The target is a VOC domain-containing protein from Verrucomicrobiae. The site on it combines a short helix, several strands and loops, and the C-terminal end of the chain shown, with acidic side chains scattered among hydrophobic patches.

Target sequence: MQEFNHVGIPTTFEREGETYLEDAKLYITDFANHPYKIEWLRFEEDSPMPEILKTTAHVAYMVDDLEKAMEGKQTLLEPFEPMEGLRVAFILDDGAPVEFMQEI

The binder is a nanobody that starts from this sequence: QVQLVESGGGLVQAGGSLRLSCAASGRTIKFYIMGWFRQAPGKEREFVAAISMRGKRTYYADSVKGRFTISRDNAKNTVYLQMNSLKPEDTAVYYCAALSLPYLSLYDPSSYNYWGQGTQVTVSS

The two are predicted to dock like this:
């Protein structure tokens, strides 16, 4: 099962309510409090995130099985745990970045 | 923005029970990790419990584990804290809080962007 979570949109424009994520060197806004579930992402020049995520919007889905969701897809970022109890990965679907999120 | 309002606090004798509710409005809580924190007079706000977005995982401070149960009902936009076997040291203002951002600790109050006003729980000996 896949359930829509948010749309991440890269930007160079500062917004109110940004939180800085030091490990990823980016500022993000709270998608959950946005009526259309937009997560604004303002990357620092030296962010270690893949370049395509700094220039291209991504859609994010909650999934029950991360490996199954990634099956047969080109991996952009291998599974990692951005916080306790959550596994995340990114794939490319015909060049479009897609994020999968699994509660564990 | 999401607004959180706690209720269910009060005065109770040691060994008693209370059930706290946190009603959310403005936004659905299904996109948030929800937490309960508490603050006793003269002390720092401390972690009590948290529950994942779909409720698959629950987390508890060691001091409340086995006595408190966090739950959520996303359809009613509400989070609960069932507090059993209450002790005088549980006396505090209890706060509901919401966290949606990655890379932040669910145990750290500074991770949570939205807070309720708090509800007083007083446990008499």
């Amino acid at each position: 099962m896949q359930e829509f979570n948010h749309v991440g949109i890269p930007t160079t424009f500062e917004r109110e309510g940004e939180t800085y994520l030091e490990d990823a060197k980016l500022y993000i806004t709270d998608f959950a409090n946005h009526p259309y579930k937009i997560e604004w992402l303002r990357f620092e020049e030296d962010s270690p995130m893949p370049e395509i995520l700094k220039t291209t919007a991504h859609v994010a889905y909650m999934v029950d099985d991360l490996e199954k969701a990634m099956e047969g897809k080109q991996t952009l970022l291998e599974p990692f745990e951005p916080m306790e109890g959550l596994r995340v990965a990114f794939i490319l679907d015909d060049g479009a970045p897609v994020e999968f999120m699994q509660e564990i | 923005q999401v607004q959180l309002v706690e209720s269910g606090g009060g005065l109770v004798q040691a060994g008693g029970s209370l059930r706290l509710s946190c009603a959310a409005s403005g936004r659905t809580i299904k996109f948030y990790i929800m937490g309960w924190f508490r603050q006793a007079p003269g002390k720092e706000r401390e972690f009590v419990a948290a529950i994942s977005m779909r409720g698959k995982r629950t987390y508890y401070a060691d001091s409340v584990k086995g006595r408190f149960t966090i739950s959520r009902d996303n359809a009613k936009n509400t989070v609960y804290l069932q507090m059993n076997s209450l002790k005088p040291e549980d006396t505090a203002v209890y706060y509901c809080a919401a966290l949606s951002l990655p890379y932040l600790s669910l145990y750290d109050p500074s991770s949570y962007n939205y807070w309720g006003q708090g509800t007083q729980v007083t446990v008499s000996s």

All structures and binding outcomes here come from computational prediction, and none has been measured. Residues are numbered sequentially along each chain, with no antibody numbering scheme. Each variant makes one substitution in the template, meaning the best design so far, and is compared with it.

S100I changes a CDR3 serine that hydrogen-bonds to the target's D30. The variant ranks lower, and no reliable bound structure emerges for it. Isoleucine has no hydroxyl to offer the aspartate, which is a plausible cause.

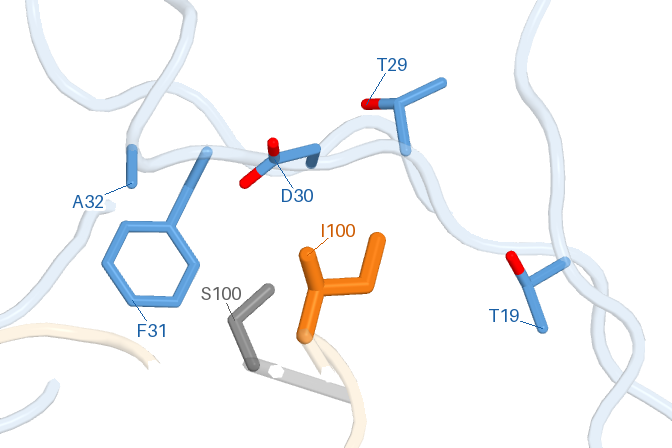
S100I, with the old side chain in gray, the new one in orange, and target residues including D30, F31 and A32 in blue. Only one of the repeated predictions is pictured each time, with dashes for its possible hydrogen bonds; some don't hold up in repeat predictions, and the text doesn't count them.

Y114K replaces a CDR3 tyrosine that hydrogen-bonds to target D30 and rests against both D30 and N33. It is predicted to bind more tightly and becomes the template. The lysine keeps only the N33 contact, while the binder's Y32 gains a hydrogen bond to N33. A positive charge may suit this acidic neighborhood, although no salt bridge appears.

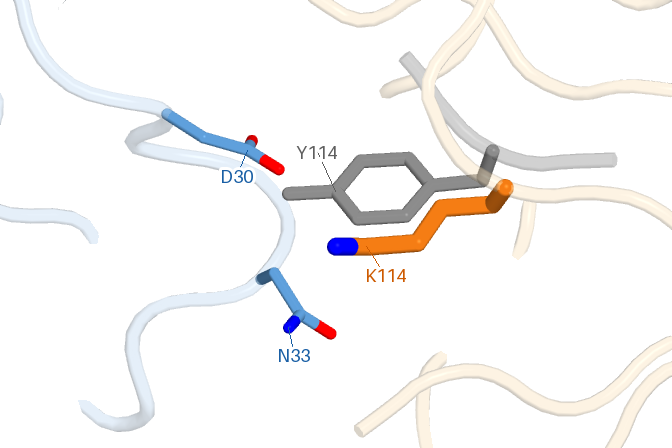
Y114K beside target D30 and N33.

L104G removes a CDR3 side chain that lies against target T19. Predicted binding is essentially unchanged, so the template keeps its leucine. Glycine only grazes target P82 and M83, and other contacts come and go, suggesting that this side chain contributes little.

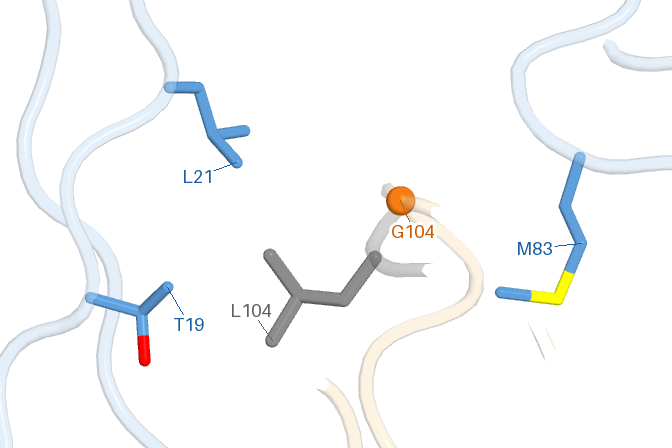
L104G with target T19, L21 and M83.

In CDR2, M53E alters a methionine that leans on target M62 and hydrogen-bonds through its backbone to target E103. This is predicted to destabilize the complex severely, and the binder can no longer be placed with confidence. Glutamate probably fits badly because it brings a charge to a hydrophobic patch that already borders an acid.

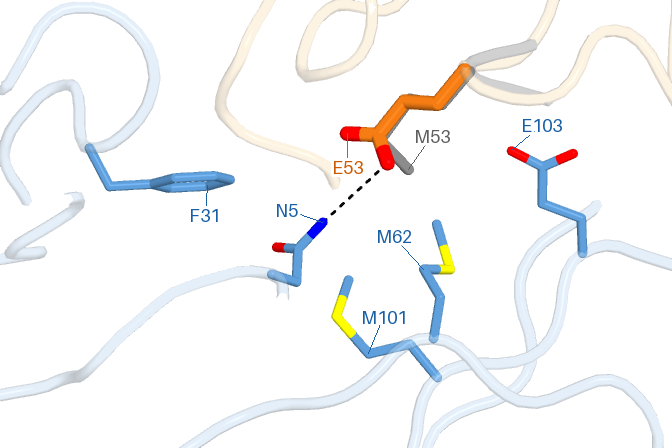
M53E among target N5, F31, M62, M101 and E103.

Next door, S52T adds a methyl group to a serine that hydrogen-bonds to target E103. The substitution is predicted to boost binding and joins Y114K in the template. Threonine keeps the hydrogen bond and also presses against E103, while the backbones of binder G55 and K56 gain bonds to that same residue. A snugger loop around E103 seems to outweigh losses elsewhere, including the salt bridge from binder R57 to target E84.

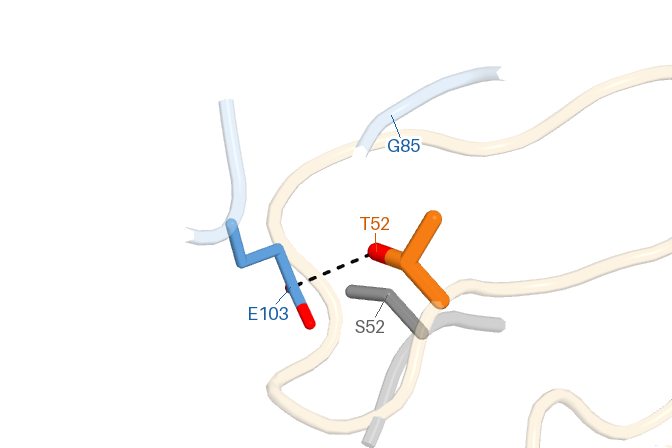
S52T near target G85 and E103.

I33V shortens a CDR1 side chain in contact with target M83. It ranks about level with the template and is not carried forward. Valine hardly reaches M83, so close packing here appears dispensable.

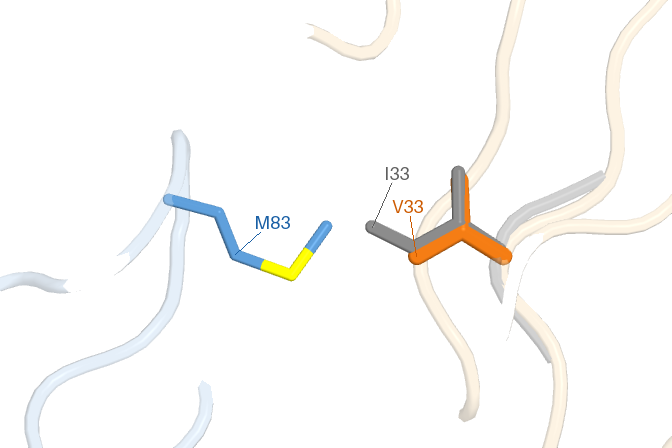
I33V next to target M83.

R57D reverses the charge of a CDR2 arginine that lies along target I104 and hydrogen-bonds to its backbone. The result is a far poorer predicted binder. Aspartate makes only glancing contact with I104, and binder G55 loses its bond to target E103. Repulsion from this acidic end of the target is a likely contributor.

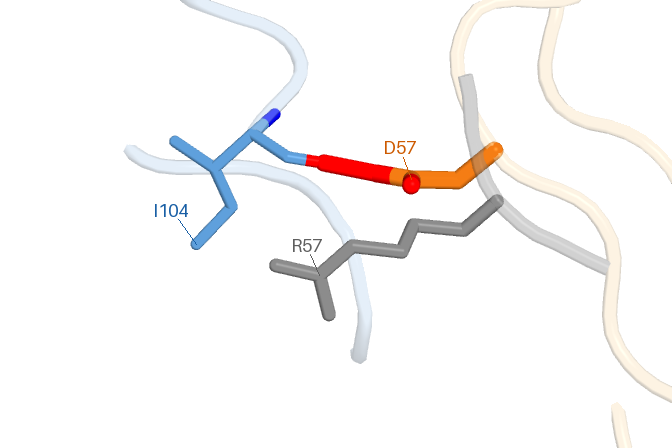
R57D alongside target I104.

S100V returns to the serine that bonds to target D30. Binding is predicted to be much weaker. Valine sits against target D30 and F31 without a hydrogen bond, and contacts shift elsewhere, with binder M53 leaving target M62 and binder L99 leaving target M83. Together with S100I, this suggests the position needs a small polar side chain.

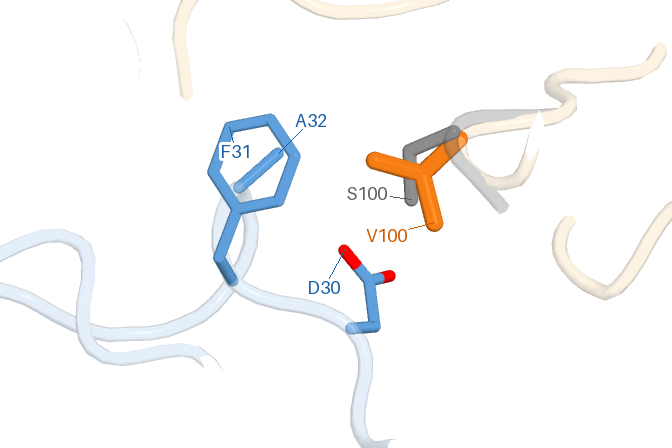
S100V with target D30, F31 and A32.

K56R swaps a CDR2 lysine that holds target E103 through hydrogen bonds and packing. The ranking hardly moves, and lysine stays. Arginine adds a salt bridge to target D64 but gives up the bond to E103's backbone, which may be an even trade.

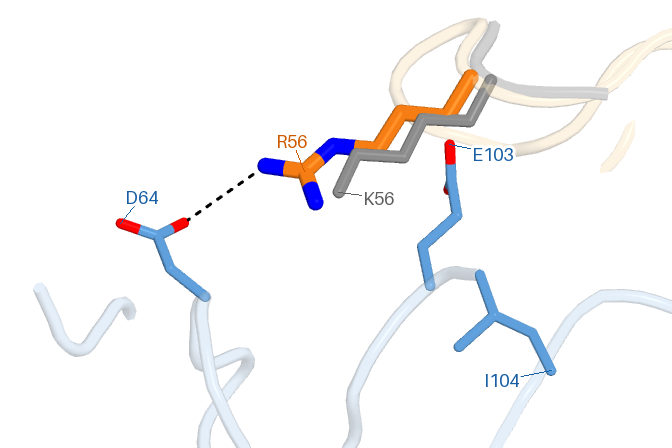
K56R near target D64, E103 and I104.

Y103R changes a CDR3 tyrosine that nestles among target L21, D23, A24 and P82 and shares a backbone hydrogen bond with P82. It is predicted to diminish binding sharply. Arginine keeps the L21 and P82 contacts and forms a salt bridge with D23, but A24 is released and binder Y32 loses its bond to target D30. The new charge pair apparently cannot replace a ring's broad packing surface.

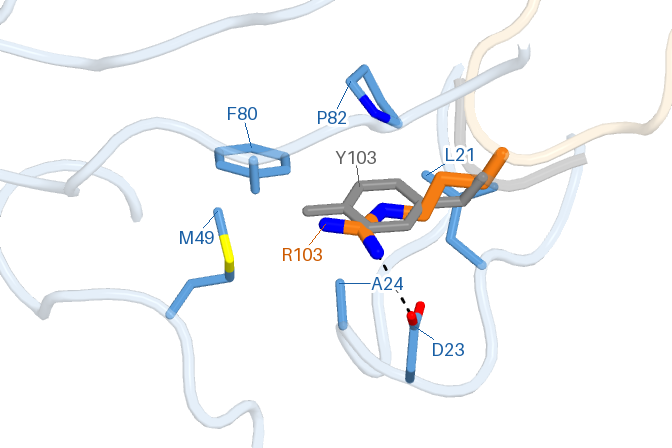
Y103R amid target L21, D23, A24, F80 and P82.

L99G strips away a CDR3 leucine that touches target M83. This variant ranks far lower. Glycine makes no lasting contact, and binder R27, Y32 and Y103 lose interactions with target N33, D30 and D23, respectively. Such scattered losses suggest that the leucine also braces the binding loops.

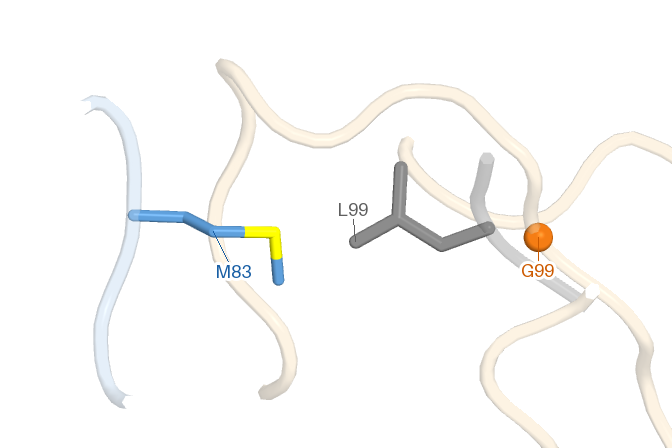
L99G beside target M83.

P102Y puts an aromatic ring in place of a CDR3 proline that contacts target L21, I28 and P82. It is predicted to bind more weakly. Tyrosine reaches a different patch, hydrogen-bonding to target N5 and touching F31, M83, L86 and M101. The proline's contacts disappear, however, and binder Y103 lets go of target D23 and A24, so proline may hold the loop in a better-fitting shape.

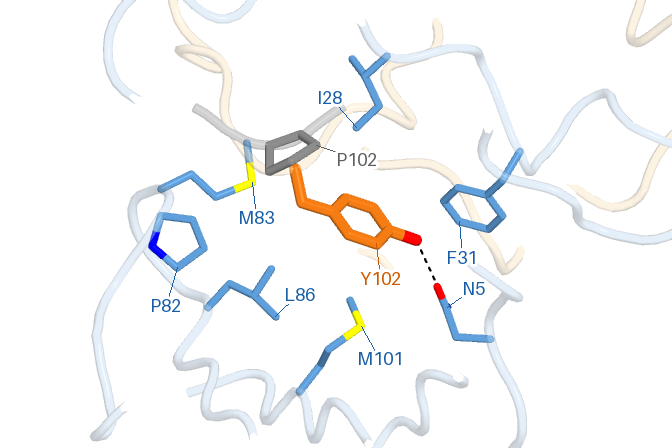
P102Y with target residues including N5, I28, F31, P82 and M83.

Y107F takes the hydroxyl off a CDR3 tyrosine that just brushes target E84. It is a comparable predicted binder, and the template is unchanged. Phenylalanine settles against E84, implying that the hydroxyl matters little.

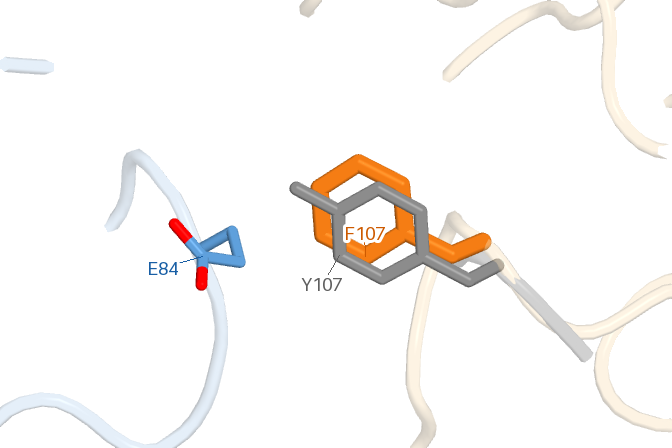
Y107F next to target E84.

R27L replaces a CDR1 arginine that rests on target N33 and bonds to its backbone, while sitting near the like-charged target K37. The substitution is predicted to destabilize the complex. Leucine finds no stable partner, binder V2 loses its backbone bond to N33, and binder Y103 loses some packing. The arginine's hold on N33 seems worth more than any relief from repulsion.

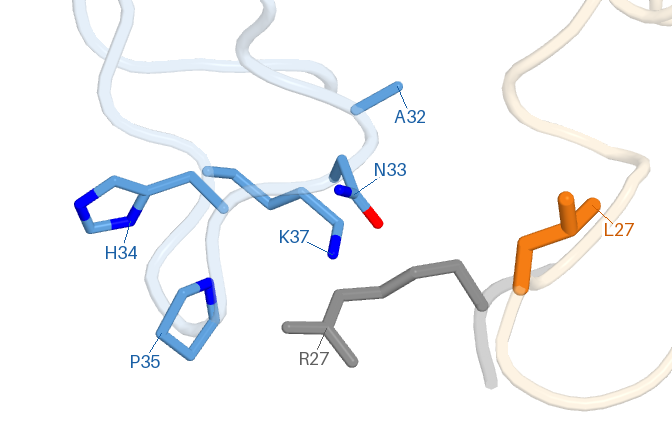
R27L near target A32, N33, H34, P35 and K37.

R54K alters a CDR2 arginine that forms salt bridges with target E3 and D64 and also contacts M62 and E103. Predicted binding stays about the same, and arginine is retained. Lysine keeps only the packing and backbone bond with E103, so those salt bridges appear to add little, at least while the position stays positive.

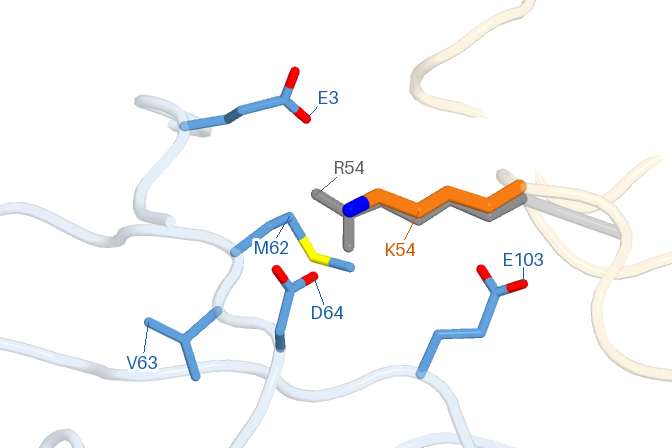
R54K among target E3, M62, D64 and E103.

Y32R changes a CDR1 tyrosine that lies on target A32 and hydrogen-bonds to D30 and the backbone of N33. It ranks far below the template, with no trustworthy bound arrangement to inspect. Flexible arginine presumably cannot reproduce the way the ring packs while positioning its hydroxyl.

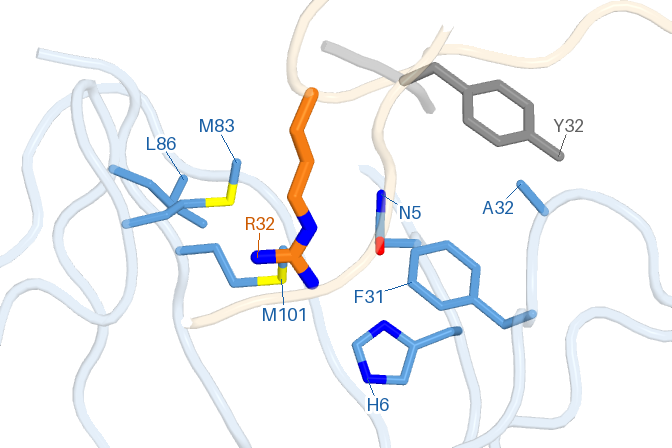
Y32R with target residues including N5, F31, A32 and M83.

M53N revisits the methionine that touches target M62 and bonds through its backbone to target E103. It is a poorer predicted binder. The backbone bond survives, but the M62 contact goes, as does that between binder I33 and target M83. As with glutamate, a polar side chain seems ill suited here, though the neutral one costs less.

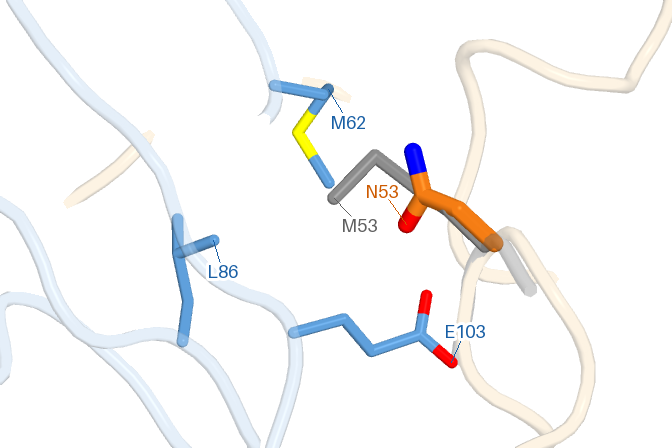
M53N beside target M62, L86 and E103.

F31L replaces a CDR1 phenylalanine that fits against the target's N5, F31, A32 and K37. The change is predicted to diminish binding. Leucine retains A32 and K37 but loses target N5 and F31, and binder R27, Y32 and M53 also shed interactions. The larger aromatic ring probably fills this surface better and steadies its neighbors.

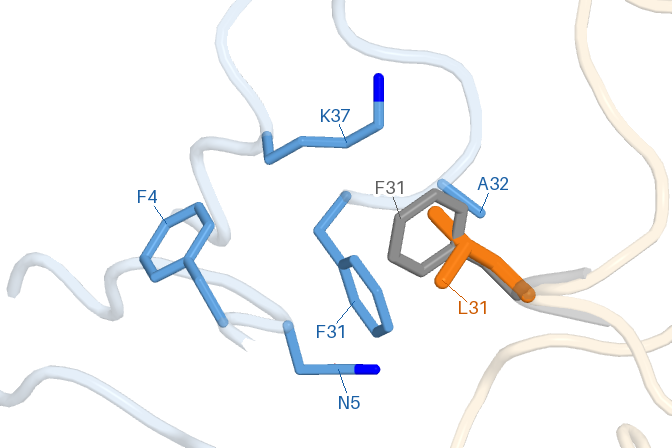
F31L facing target F4, N5, F31, A32 and K37.

The best design overall carries S52T and Y114K. It ranks far higher than the starting nanobody, and its interface is predicted with moderate confidence.

Final sequence: QVQLVESGGGLVQAGGSLRLSCAASGRTIKFYIMGWFRQAPGKEREFVAAITMRGKRTYYADSVKGRFTISRDNAKNTVYLQMNSLKPEDTAVYYCAALSLPYLSLYDPSSYNKWGQGTQVTVSS

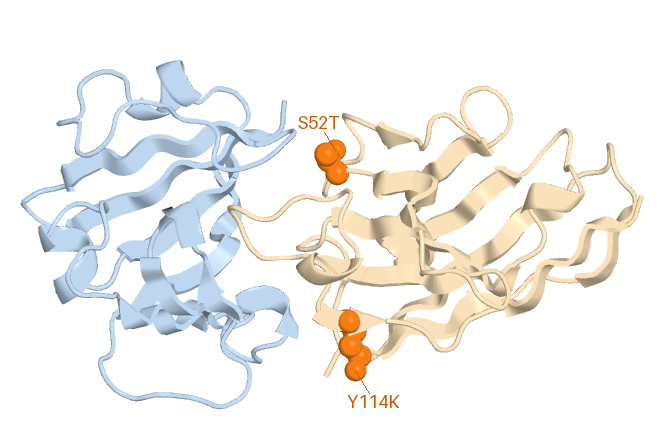
The whole final complex, with the target in pale blue, the binder in pale orange, and the substituted side chains T52 and K114 as orange spheres.

The predictions favor a binder whose CDR2 closes around target E103 and I104, with threonine at 52, hydrophobic methionine at 53 and arginine at 57. Along the target's stretch from D30 to N33, they favor the binder's R27, aromatic F31 and Y32, and small polar S100, with lysine preferred to tyrosine at 114. In CDR3, L99 and P102 appear to support a loop that lays the Y103 ring against target L21, A24 and P82.

Binder positions 33, 54, 56, 104 and 107 tolerate the substitutions tried. The changes to avoid are acids at 53 or 57, branched hydrophobic residues at 100, glycine at 99, and arginine in place of the tyrosines at 32 or 103. Acidic as this site is, an added salt bridge does not by itself improve predicted binding, and preserving close packing and well-placed hydrogen bonds appears to count for more.